Design review of a minibinder against a terminase small subunit

The target is the terminase small subunit from an unclassified Caudoviricetes virus, possibly a single domain of it.

Target sequence: MTNGGGRAYRSVPSDVLPRMELLIRQRYEQIDLYEEQALAAARADAAYDAAKETIKMRKRLLDGVKTNAEAETWAKVDPEVVDLDTQRGVTAGLAKATLLRIDNLDTEIRMLHSLLVKERDTDRLSAQHGPA

Starting binder sequence: NEAEEEIKELIKDLKKLIKLAKIILKSVKLSSKDKRAMENIIIAGENYLKDLSDSGDDSDDEEKVEELKKFLKKQAKKLVKVMDSVQKSN

Folding the sequences together gives this model.
Amino acid sequence: MTNGGGRAYRSVPSDVLPRMELLIRQRYEQIDLYEEQALAAARADAAYDAAKETIKMRKRLLDGVKTNAEAETWAKVDPEVVDLDTQRGVTAGLAKATLLRIDNLDTEIRMLHSLLVKERDTDRLSAQHGPA
Amino acid sequence: NEAEEEIKELIKDLKKLIKLAKIILKSVKLSSKDKRAMENIIIAGENYLKDLSDSGDDSDDEEKVEELKKFLKKQAKKLVKVMDSVQKSN
Repeated sequence: MTNGGGRAYRSVPSDVLPRMELLIRQRYEQIDLYEEQALAAARADAAYDAAKETIKMRKRLLDGVKTNAEAETWAKVDPEVVDLDTQRGVTAGLAKATLLRIDNLDTEIRMLHSLLVKERDTDRLSAQHGPA
Repeated sequence: NEAEEEIKELIKDLKKLIKLAKIILKSVKLSSKDKRAMENIIIAGENYLKDLSDSGDDSDDEEKVEELKKFLKKQAKKLVKVMDSVQKSN
């Protein structure tokens, strides 16, 4: 008949619940991390915007630059603004990576949950027919 | 006329300065002194806008232009000084 039924099938149910519990714990840890990273990304974005707009203001109002387009060009090449733009990109990237990690954990948890539900339904059907 | 158009452009610049000050106040970690300085910029700017809209038209438009330019440059210098201070302490 089949040679993989006993060990493989029982191993999946007994491994599934502990593995699911581990992934759920990891998911909570990643959610906490994401909250910190999302806040850091929002702060970095705001710091970038404040620095860029301050230089545009300086150029337009104090340094005699006539157009907003030229002031924007000066702001974009300012070393502080460049550094903050990099920090904005890095912090946003870290938060996005953590969010993708949470999505992957969700997917695996749902697959394991489906295995548990399928196993419960099989046991219920066997019980209906067994103790007759 | 030219003075009226220049006043309109300067009013836009003042509104941008007020908006920038509000962004800085909300988004940048400031000392108590710098926070107060930013709040004063906002108050002074909003009061100036109110005075311009409430005033009749008994003053010279060219004089209004020069007064608004001076006020705007004064507030911009204060704002830039705060931001330069913040960047250096970090």

Every structure and outcome here is a computed prediction, with no affinity measurement behind it.

The first step makes K16S and S27V in the binder's first helix, and computed binding goes down. K16 only grazes target M57 and N68, and serine keeps just the faint touch on M57. Valine sits more firmly against target A46 than S27 does, but binder L79 loses its contact with target T54. That loss may outweigh the gain, though neither swap can be singled out. The starting design remains the incumbent.

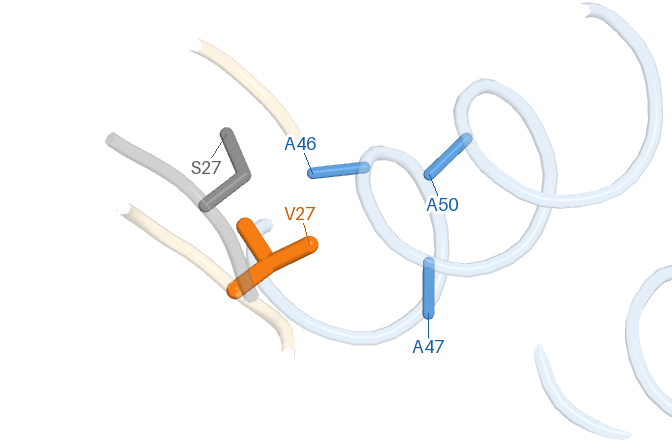
Binder swap S27V near target A46, A47 and A50, with the old side chain in gray, the new one in orange and target residues in blue. Each close-up shows one of several predicted models, with close polar atoms joined by dashes; the discussion ignores those that don't recur across predictions.

With L20Y and V80Y, computed binding goes down sharply. In the incumbent, L20 on the first helix lies against target E53 and M57, while V80 on the third rests on target R58. The variant cannot be placed on the target with confidence, so its contacts are unknown. Plausibly, one or both tyrosines are too bulky for spaces that suit smaller aliphatic side chains. Both swaps are dropped.

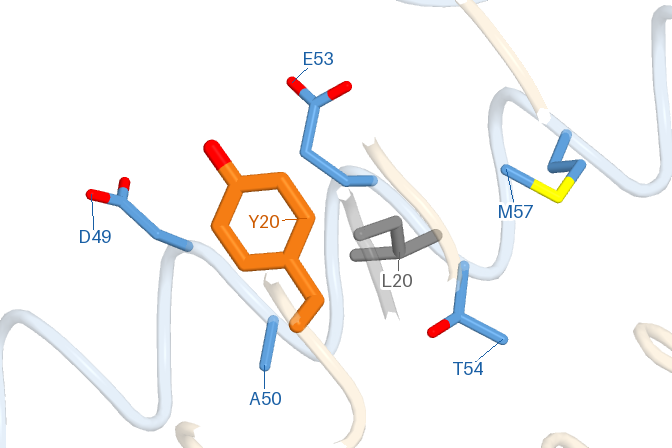
Binder swap L20Y with target D49, A50, E53, T54 and M57.

The pairing of L17G and Q87N is computed to be unfavorable. Glycine removes the leucine that covers target M57, and it also tends to loosen a helix. On the third helix, N87 hydrogen-bonds to target E80, where glutamine simply rests against it. Binder A76 and L79 pick up M57, while L72 loses target L61. The new contacts apparently fail to make up for the lost hydrophobic ones, and the incumbent stays.

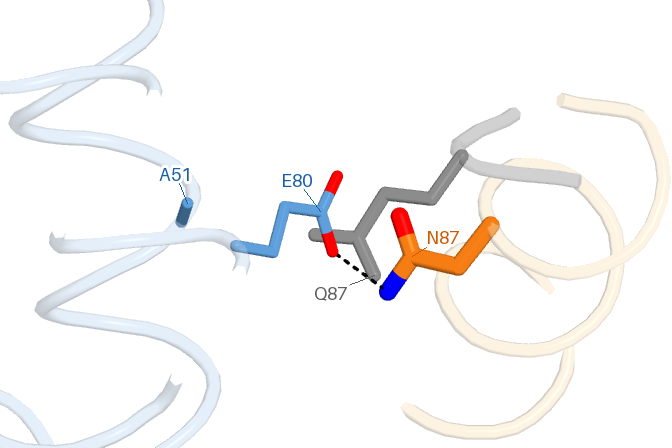
Binder swap Q87N with target A51 and E80.

Next come K16I and D84W, and computed binding falls a long way. No reliable bound structure emerges. K16 has only marginal target contacts, whereas D84, on the third helix, forms a salt bridge with target R58. Tryptophan gives up that charge pairing and adds a large ring, either of which could hurt, but the isoleucine may contribute too. Neither is kept.

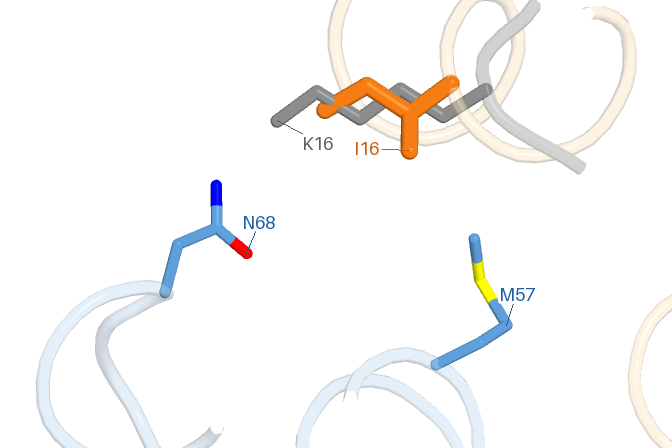
Binder swap K16I with target M57 and N68.

Two third-helix swaps, K77I and L79Y, are computed to be strongly unfavorable. In the incumbent, K77 leans on target L62 and L79 on target T54. The variant's placement is too uncertain to show what replaces these contacts. Tyrosine may crowd the space by T54, and the shorter, branched isoleucine may fit L62 less well than lysine's flexible chain. The incumbent holds.

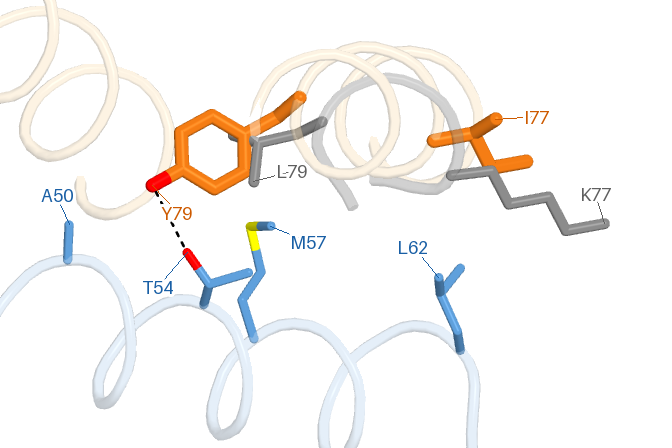
Binder swaps L79Y and K77I with target A50, T54, M57 and L62.

D13A with L20A sends computed binding steeply down, leaving no trustworthy model of the complex. In the incumbent's first helix, D13 makes a salt bridge with target R60 and touches target L61, and L20 covers target E53 and M57. Alanine supplies neither the charge nor the reach, so the pair probably strips too much from this helix at once. It is discarded.

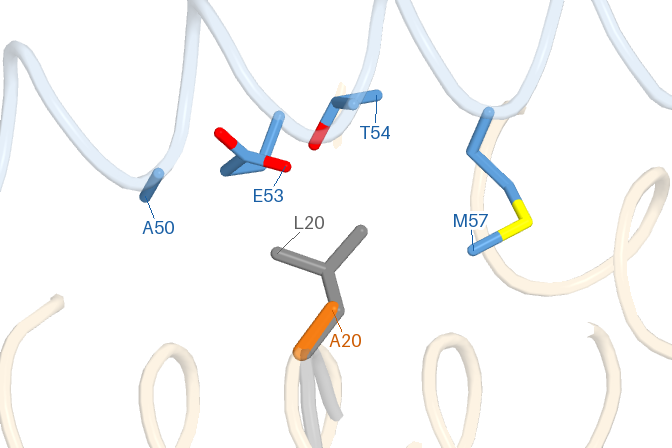
Binder swap L20A with target A50, E53, T54 and M57, the variant laid onto the earlier design's pose.

When V28L is combined with Q87I, computed binding goes up. V28, in the loop after the first helix, merely brushes target A50, while the longer leucine settles against target A47. I87 keeps glutamine's contact with target E80. Binder A76 gains target M57, although L72 loses target L61 and the salt bridge from binder D84 to target R58 disappears. Better coverage of an alanine-rich surface is a plausible reason for the gain, but the swaps share the credit. Both carry forward in the new incumbent.

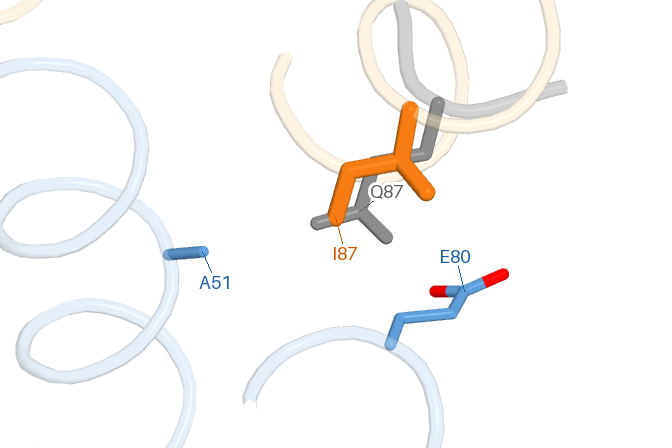
Binder swap Q87I with target A51 and E80.

The following step, D13Q with I24E, is computed to be very unfavorable, and the binder's position on the target becomes uncertain. Glutamine removes the charge that pairs with target R60. I24, also on the first helix, only skims target A50 and T54, but glutamate there would bring a charge to a largely nonpolar surface and might disturb the binder's own core. Either swap could be responsible, and both are set aside.

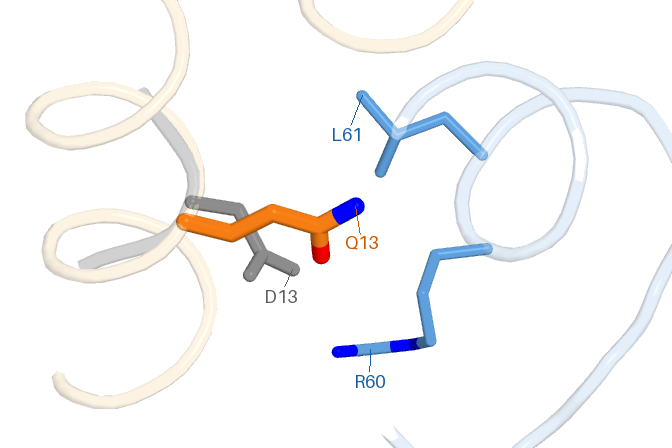
Binder swap D13Q with target R60 and L61, the variant laid onto the earlier design's pose.

D13L and G56L leave computed binding about where it was. Leucine at 13 trades the salt bridge and the target L61 contact for nonpolar contact with target R60. Position 56, in a binder loop, stays clear of the target. Binder L28 gains target A46 and L72 regains L61, while L20 and A76 lose target M57. The salt bridge thus appears dispensable in this setting, perhaps because leucine can lie along the arginine's hydrocarbon stem. The incumbent is retained.

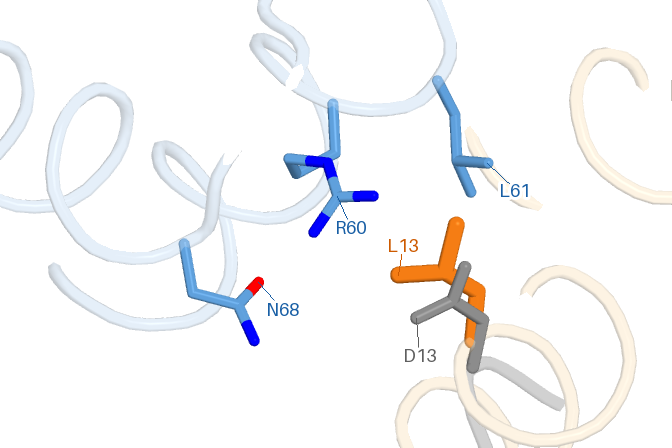
Binder swap D13L with target R60, L61 and N68.

After L17H and L28M, computed binding is far down. The incumbent's leucines meet target M57 and A47 respectively, and the variant yields no dependable bound arrangement. Histidine puts a polar ring against the methionine, which seems the poorer chemical match, although a more flexible side chain at 28 may also cost something. Both leucines stay.

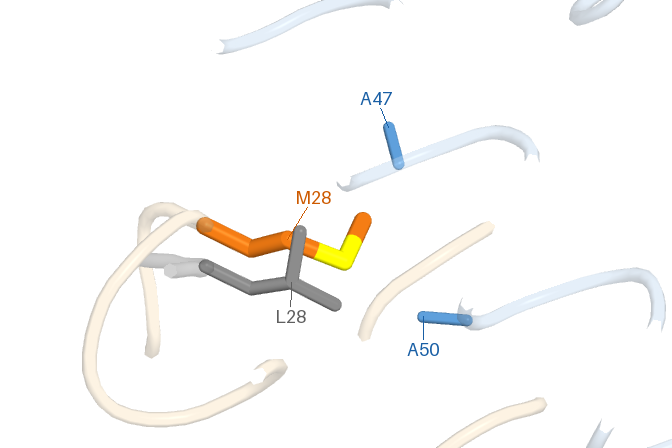
Binder swap L28M with target A47 and A50.

L17I together with S27P is computed to be heavily unfavorable. Isoleucine keeps target M57 and adds L61, and proline presses on target A46, which serine hardly reaches. Binder L79 gains M57 as L20 loses it, and binder K29 comes close to the like-charged target R43. These contacts do not readily explain so large a drop. Proline may distort the end of the first helix, and the charge repulsion may add to the cost. The variant is dropped.

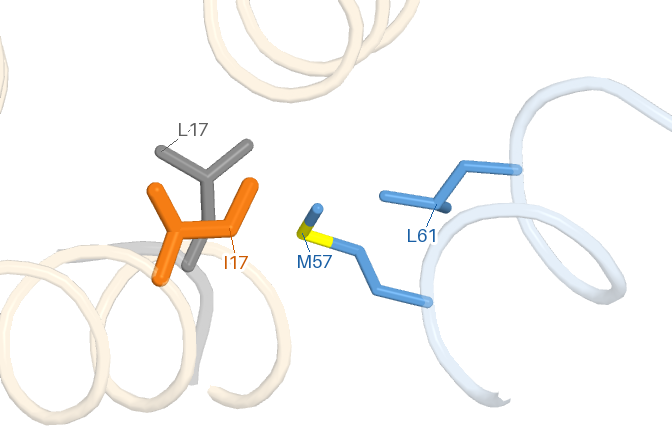
Binder swap L17I with target M57 and L61.

With I23F and S27Q, both on the first helix, computed binding goes up. I23 only grazes target D49, whereas the phenylalanine ring spreads over target A46, D49 and A50. Q27, like serine, makes only slight contact with A46. Binder L28 gains A46 and L79 gains target M57, while L20 lets go of A50 and M57 and binder D84 moves near the like-charged target E80. Small alanines leave room for a broad ring, so F23 is the likelier contributor, though it is not tested alone. The pair joins the incumbent.

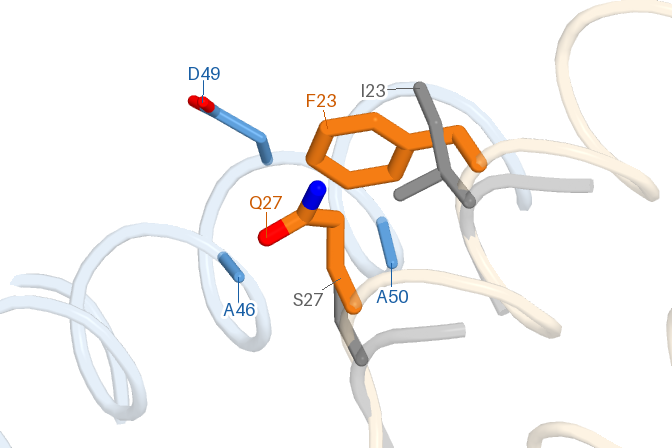
Binder swaps I23F and S27Q with target A46, D49 and A50.

K73Q and A76L, on the third helix, produce no clear change in computed binding. Q73 keeps lysine's contact with target L62 and adds a hydrogen bond to the backbone of target L61. L76 retains alanine's contacts with target M57, L61 and L62 and also reaches R58. However, binder L79 loses M57, V80 loses R58, and K16 approaches the like-charged target R60. The leucine seems to take over its neighbors' contacts for little net gain, and the incumbent stands.

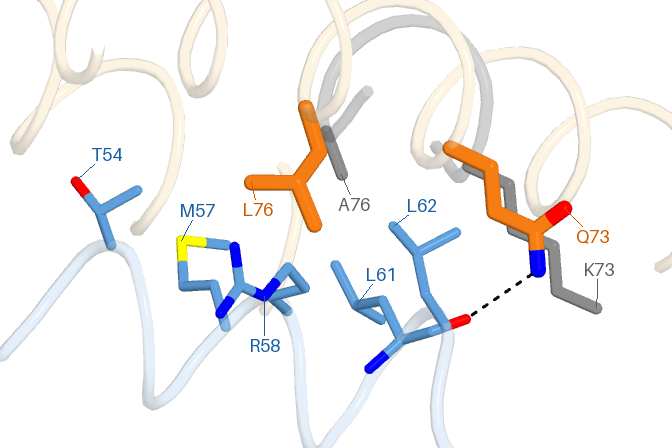
Binder swaps A76L and K73Q with target T54, M57, R58, L61 and L62.

For E9D and K16Q, computed binding is essentially level. Both lie on the first helix. Neither acid at position 9 engages the target, and glutamine at 16 gives up only a glancing touch on target N68. The lysine appears to contribute little here, but the swaps offer no reason to replace the incumbent.

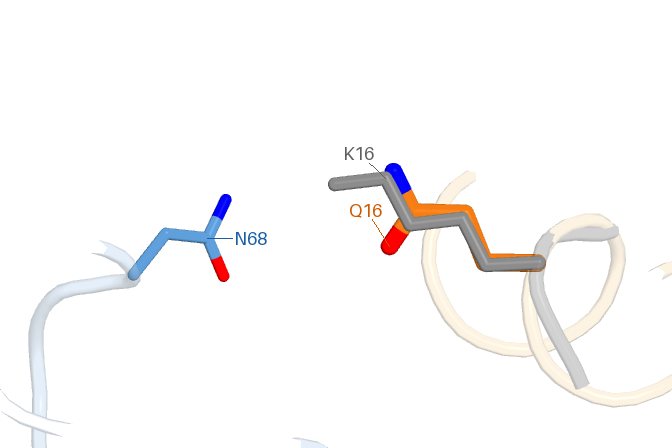
Binder swap K16Q with target N68.

E9D returns with S55G, and computed binding holds steady. Position 55 is on the binder's second helix, and neither position makes a lasting target contact before or after the swap. This fits with both lying outside the interface. Neither swap is carried forward.

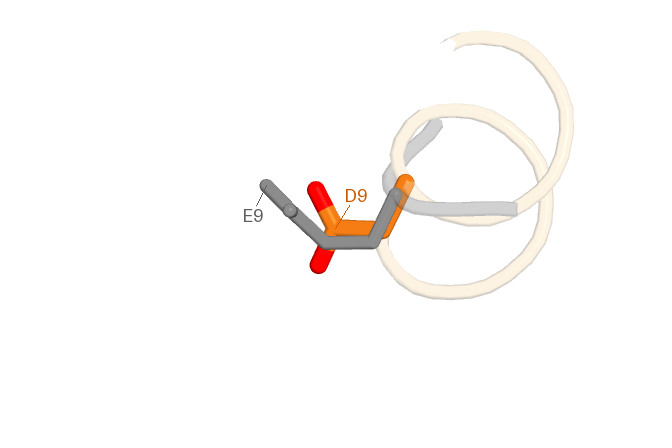
Binder swap E9D, with no target residue close enough to be drawn.

Q27N with S85D is computed to be roughly neutral. The shorter amide brushes target A46 just as glutamine does, and position 85 on the third helix has no stable target contact as either serine or aspartate. Glutamine's exact length therefore seems unimportant at 27. The incumbent is unchanged.

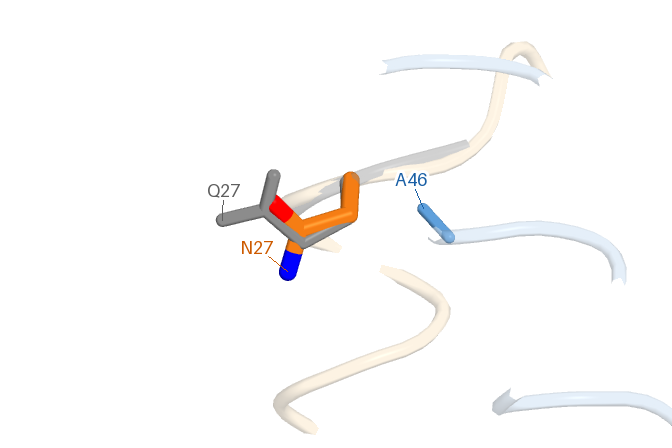
Binder swap Q27N with target A46.

Computed binding goes down with F23V and Q27E. Valine loses the ring's contacts with target A46, D49 and A50, and binder L20 regaining target M57 does not compensate. E27 keeps the faint touch on A46. The result supports a role for the phenylalanine, though the added negative charge could share the blame. Both swaps are rejected.

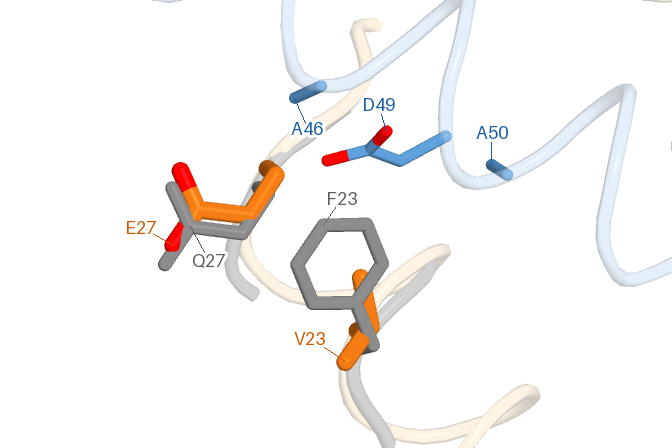
Binder swaps F23V and Q27E with target A46, D49 and A50.

The best design overall carries I23F, S27Q, V28L and Q87I. Its computed binding is far above that of the start, and its interface is predicted with confidence.

Final binder sequence: NEAEEEIKELIKDLKKLIKLAKFILKQLKLSSKDKRAMENIIIAGENYLKDLSDSGDDSDDEEKVEELKKFLKKQAKKLVKVMDSVIKSN

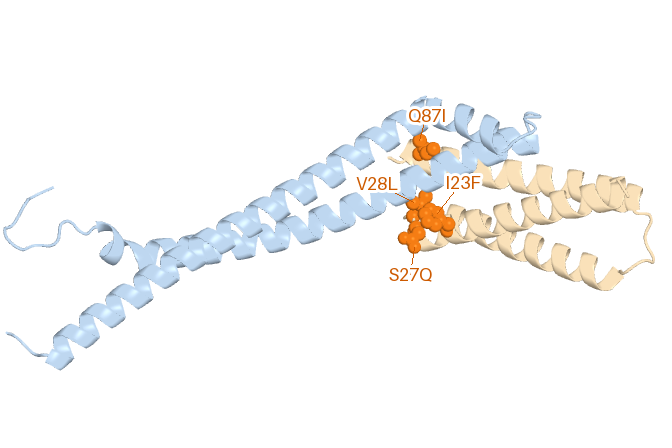
The whole final complex, with the target in pale blue, the binder in pale orange and side chains that differ from the start as orange spheres.

The predictions favor a binder that covers the target's helical face from A46 to L62 with closely fitted, mostly nonpolar side chains. At the alanine-rich end, they favor an aromatic ring at binder 23 over target A46, D49 and A50, and leucine at binder 28 against A46 and A47. In the middle, binder L17 meets target M57, L20 meets E53 and T54, L79 meets T54 and M57, and M83 lies over A50, A51 and T54. These positions appear to suit medium-sized hydrophobic residues, with binder V80 alongside on target R58.

At the other end, binder L72, K73, A76 and K77 enclose target L61 and L62, and glutamine at 73 with leucine at 76 does about equally well. Binder 13 addresses target R60, with aspartate for a salt bridge or possibly leucine for nonpolar contact. Binder 27 accepts either neutral amide, and 9, 55, 56 and 85 tolerate the swaps tried. I87 has no firm target contact in the final model, and binder D84 sits near target E80, a possible repulsion that remains untested.

The predictions argue against shrinking binder 17, 20 or 23, putting tyrosine at 20, 79 or 80 or tryptophan at 84, introducing histidine at 17 or glutamate at 24, and placing proline at 27. Each warning comes from a paired swap, so it marks a risk without isolating a cause. An extra contact or hydrogen bond is no guarantee of better computed binding, particularly when neighboring residues lose their own contacts in exchange.